# Side-chain swaps in a nanobody against a SET domain-containing protein

The target is a SET domain-containing protein from Candidatus Kaiserbacteria.

Target sequence: MSNGTEKVGPQKEGVGEEVEIKDSAIEGRGVFATRDFHIGETVFVWDTSHEVNENAVKTLPAEDARYLTRHNGKYFLMPEPMRYMNHSCEANTRPENGKDVATREIKAGEEITSDYRPQLLKGERLVCSCGTLSCQGFIIGIAD

Starting nanobody, numbered sequentially: EVQLVESGGGLVQAGGSLRLSCVASGIPLGSGYMAWYRQPPGNERDWVATIARSSTTYADSVKGRFTVSRDNAKNTLYLQMNSLEPEDTATYYCWDSGLQIWGQGTLVTVSS

Nothing here was tested in an assay, and all structures and effects on binding are model predictions.

## Trial 1: T56->A/T57->A

In the binder's CDR2, T56 only grazes target V127, while T57 hydrogen-bonds to the backbone of target R125 and packs against R125, L126 and F138. The double swap is predicted to be severely damaging and is dropped. The variant cannot be placed on the target with confidence. Losing the hydroxyl at 57 is a plausible cause, though neither swap is tried alone.

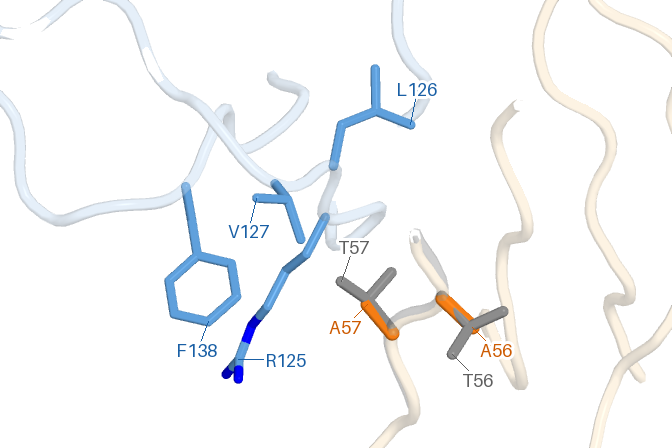
T56->A/T57->A laid onto the parent's pose near target R125, L126, V127 and F138, with old side chains gray, new ones orange and target residues blue. Only one of the repeated predictions is pictured each time, with dashes for its possible hydrogen bonds; the discussion ignores those that don't recur across predictions.

## Trial 2: Y33->H/T57->S

Y33 in CDR1 rests against target L126, and T57 holds the backbone of target R125. This variant is expected to be a much stronger binder and becomes the parent sequence.

H33 packs against target L120 and hydrogen-bonds to E124. S57 gives up threonine's packing but keeps its hydrogen bond, and binder Y58 gains a backbone bond to R125. Small polar groups seem to suit this stretch, though the credit cannot be divided between the swaps.

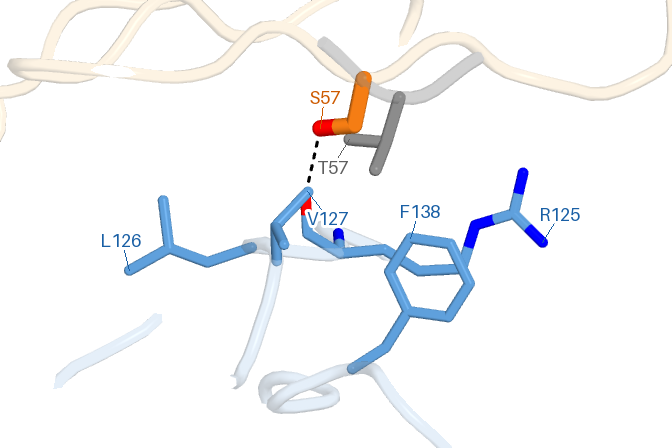
T57->S beside target R125, L126, V127 and F138.

## Trial 3: A52->F

A52 in CDR2 hardly reaches target L126. Phenylalanine is predicted to be advantageous and is carried forward.

The contacts don't readily explain the gain, since F52 has no stable partner on the target. Binder Q100 gains a backbone hydrogen bond to target R70, while binder E1, Y37 and Y58 each lose a hydrogen bond.

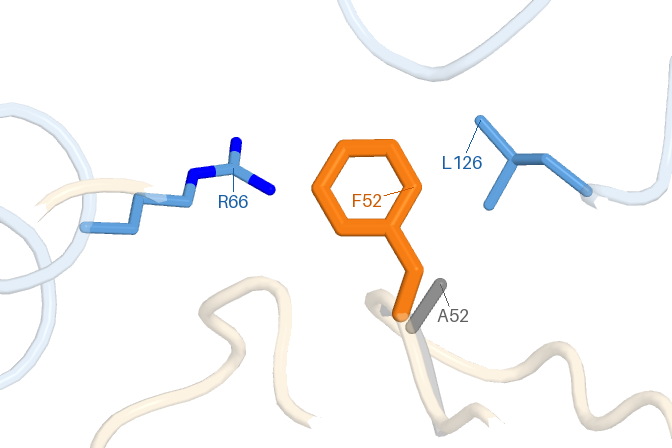
A52->F near target R66 and L126.

## Trial 4: I27->F/S31->D

In CDR1, I27 packs against target V57, A65 and L68, and S31 now only brushes target R66. The pair is expected to give a stronger binder, so both swaps join the parent sequence.

D31 packs against R66 and forms a salt bridge with it. Binder F52 also settles against R66, whereas F27 just skims V57 and L68 and binder L99 loses contact with target T69. The new charge pair is the likeliest benefit, although it is not isolated.

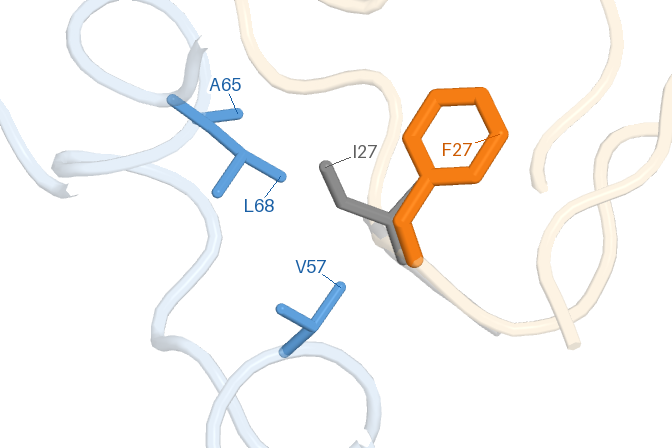
I27->F near target V57, A65 and L68.

## Trial 5: F52->V

Binder F52 now lies against target R66 and L126. Valine is predicted to be tolerated, with no real gain, and the parent sequence stays.

V52 scarcely touches L126, and binder R53 loses its salt bridge to target E27. Apparently neither the ring nor that bridge is essential in this background.

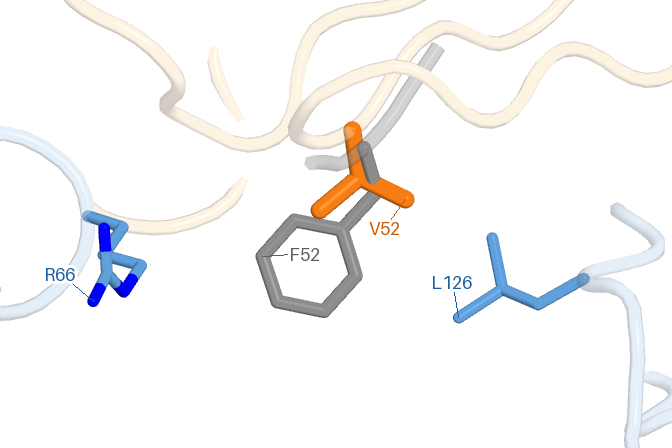
F52->V beside target R66 and L126.

## Trial 6: R53->K

R53 in CDR2 packs against target E27 and R66, forming a salt bridge with the former while sitting near the latter's positive charge. The prediction for lysine is neutral, so arginine remains. K53 keeps both the bridge and the like-charge neighbor, which probably leaves the balance unchanged.

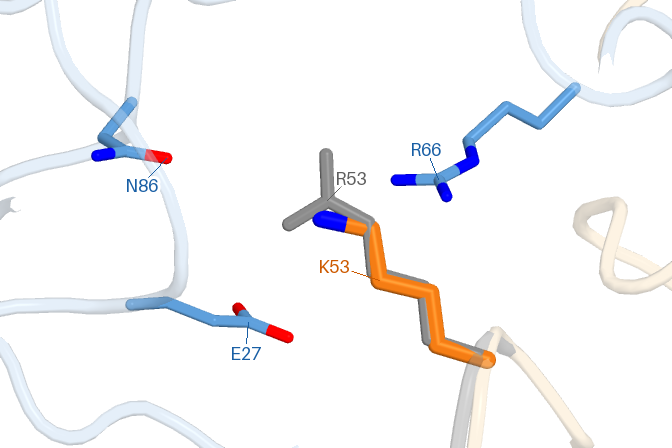
R53->K among target E27, R66 and N86.

## Trial 7: Y58->F/L99->F

Y58 in CDR2 lightly touches target R125. L99 in CDR3 packs against target L68 and Y75 and makes a backbone hydrogen bond to R70. A weaker binder is expected, and neither swap is kept.

F58 makes a backbone bond to R125, and F99 extends its packing to target V57. However, binder positions 99 and 100 both lose their backbone bonds to R70, perhaps because the ring displaces CDR3.

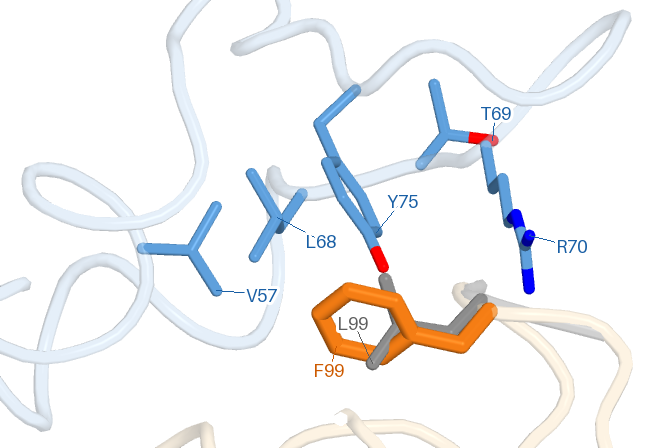
L99->F among target V57, L68, T69, R70 and Y75.

## Trial 8: G26->R/S55->R

G26 in CDR1 shares a backbone-to-backbone hydrogen bond with target K58, and S55 in CDR2 grazes target V127. The two arginines are predicted to be highly damaging and are discarded.

R55 gains a salt bridge to target E27, packing on L126 and a bond to the V127 backbone. But R26 loses the K58 bond, binder F52 and R53 stop packing against target R66, and binder L99 loses its bond to R70. The new contacts may come at the cost of shifting the binder off established ones.

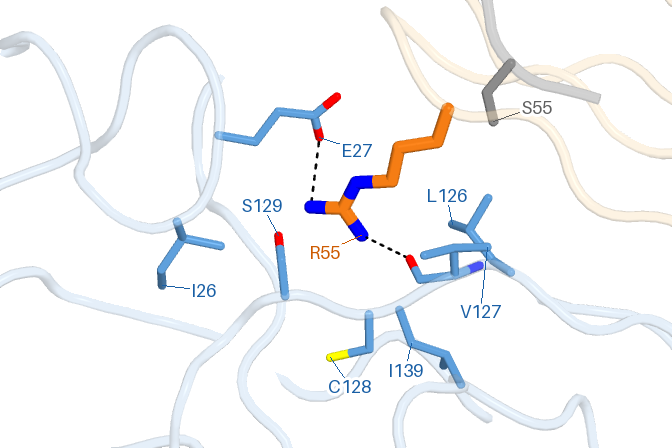
S55->R near target E27, L126 and V127.

## Trial 9: L99->F

Here binder L99, which touches target L68, Y75 and R70, changes alone. The swap is predicted to be damaging, so leucine stays.

F99 again reaches target V57, and both backbone bonds from 99 and 100 to R70 again disappear. This swap could therefore account for trial 7 by itself. Extra hydrophobic contact seems not to repay the lost backbone pairing.

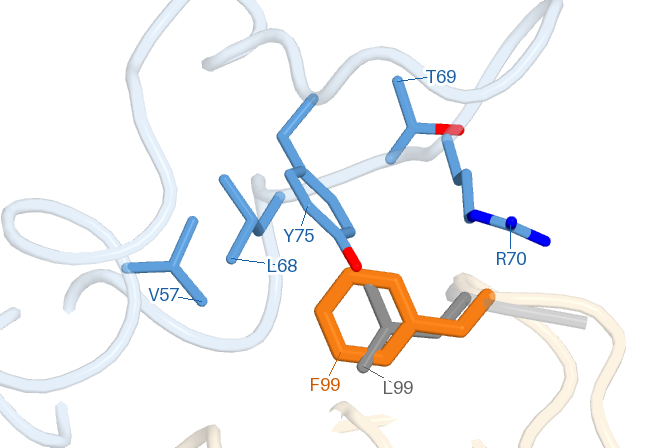
L99->F alone, beside target V57, L68, R70 and Y75.

## Trial 10: G32->R/I101->M

G32 in CDR1 and I101 in CDR3 make only glancing contact with target R66 and R70, respectively. Both swaps together are predicted to be tolerated, without improving on the parent sequence, and are left out.

R32 packs against target A65 and L68 and hydrogen-bonds to their backbones, while M101 stays peripheral. Binder P28 shifts from target A62 to A65, and F52 leaves R66, so gains and losses may cancel.

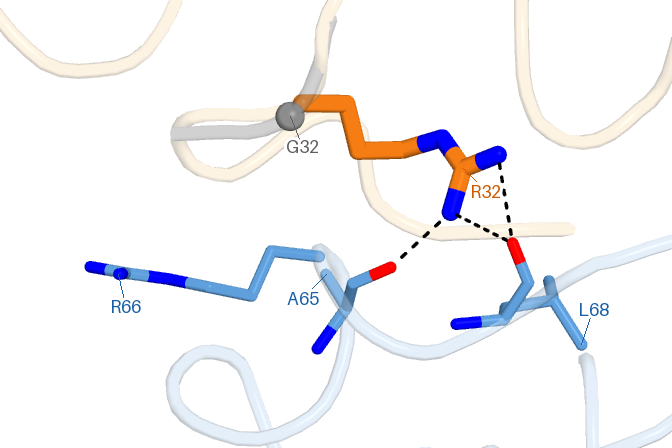
G32->R beside target A65, R66 and L68.

## Trial 11: L99->D/I101->Y

Binder L99 covers target L68 and Y75, with I101 at the edge of target R70. The resulting nanobody is expected to be a far weaker binder and is set aside.

D99 forms a salt bridge with R70 but gives up the hydrophobic packing and its backbone bond, and Y101 finds no lasting contact. Binder P28 also leaves target L60 and A62. A charge pair is probably a poor substitute for leucine here, though Y101 may share the blame.

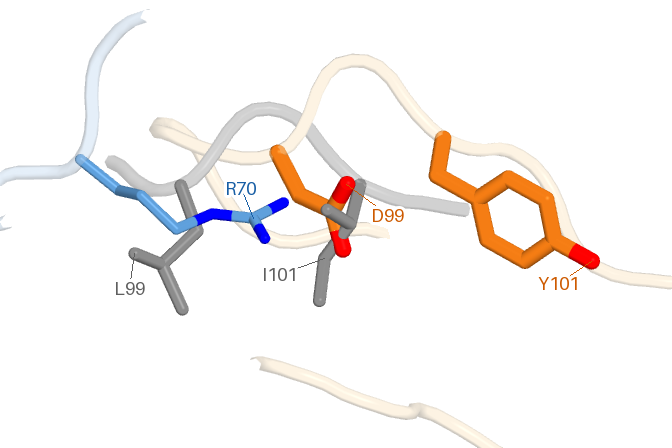
L99->D/I101->Y near target R70, with the old binder laid onto the new pose.

## Trial 12: S57->W/L99->Y

Binder S57 bonds to the backbone of target R125, and L99 sits against target L68 and Y75. Prediction marks the pair as severely damaging, and the parent sequence stands.

No reliable pose emerges, so there are no new contacts to read. Tryptophan removes the hydroxyl at 57 and adds bulk, while tyrosine may share phenylalanine's difficulty at 99.

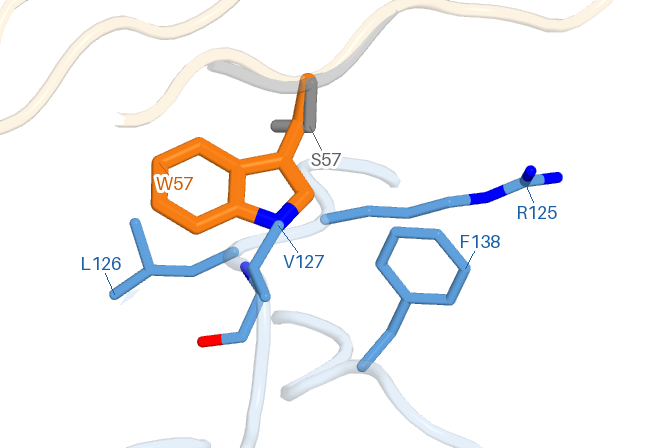
S57->W laid onto the parent's pose near target R125, L126, V127 and F138.

## Trial 13: F52->Y

Binder F52 spans target R66 and L126. Adding a hydroxyl is predicted to make little difference, and phenylalanine is retained. Y52 touches the same residues and gains no hydrogen bond, which fits a permissive position.

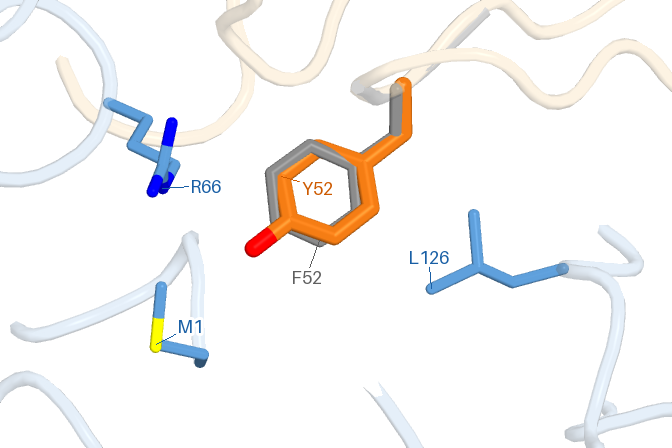
F52->Y near target M1, R66 and L126.

## Trial 14: G26->D/R53->Y

Binder G26 pairs with the backbone of target K58, and R53 lies between target E27 and R66. These swaps are predicted to be tolerated but offer no advantage, and are not adopted.

D26 packs against K58 in place of the backbone bond. Y53 still packs against R66, although binder F52 no longer does. Removing the positive charge at 53 costs the E27 bridge but also ends the repulsion from R66, possibly an even trade.

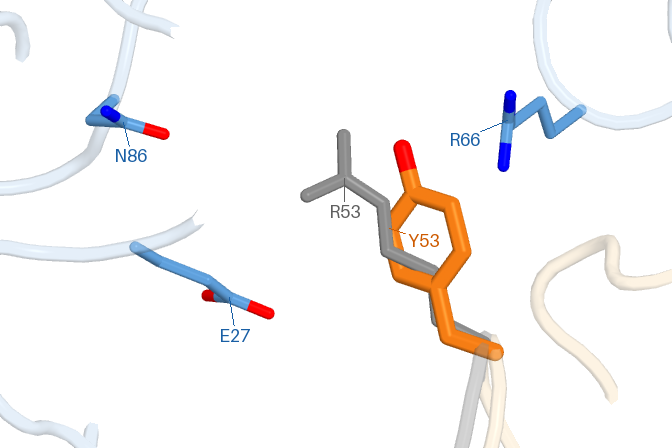
R53->Y among target E27, R66 and N86.

## Trial 15: P28->I/H33->N

In CDR1, P28 packs against target L60 and A62, and H33 hydrogen-bonds to target E124. Expect a much weaker binder from this pair, which is not carried forward.

N33 preserves the E124 bond, but I28 only brushes target L60 and A65, and binder F52 leaves R66. Proline may help shape the loop, although the loss of histidine's ring could also matter.

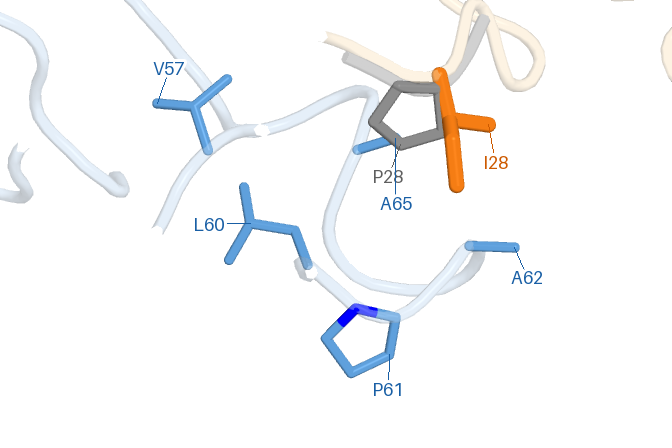
P28->I near target V57, L60, A62 and A65.

## The best design and what the target wants

The best design comes from trial 4 and carries I27->F/S31->D/Y33->H/A52->F/T57->S. Its interface is confidently modelled, and it is expected to be a much stronger binder than the starting nanobody.

Final sequence: EVQLVESGGGLVQAGGSLRLSCVASGFPLGDGHMAWYRQPPGNERDWVATIFRSSTSYADSVKGRFTVSRDNAKNTLYLQMNSLEPEDTATYYCWDSGLQIWGQGTLVTVSS

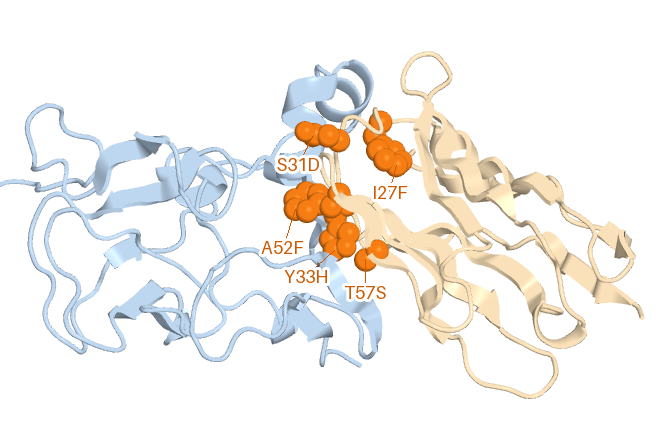
The final complex, with the target pale blue, the binder pale orange and side chains that differ from the start as orange spheres.

The predictions favor a small hydroxyl side chain at binder 57 for the target's R125 backbone, histidine at 33 for target E124, and aspartate at 31 for target R66, though each was judged alongside another swap. They also favor proline at 28 against target L60 and A62, and leucine at 99 against target L68 and Y75, with the CDR3 backbone bonded to target R70.

Binder Y37, W95 and W102 pack against target L121, W47 covers target G123 to R125, and T50 and D60 pair with target E124 and R125. None of these was varied. There is latitude at binder 52, where phenylalanine improves on alanine and valine or tyrosine does about as well, and at 53, which accepts arginine, lysine or tyrosine.

The predictions argue against aromatic or acidic residues at 99, removing the hydroxyl at 57, and placing arginines at 26 and 55 together. Above all, they disfavor gaining side-chain contacts at the expense of the backbone bonds to target R70.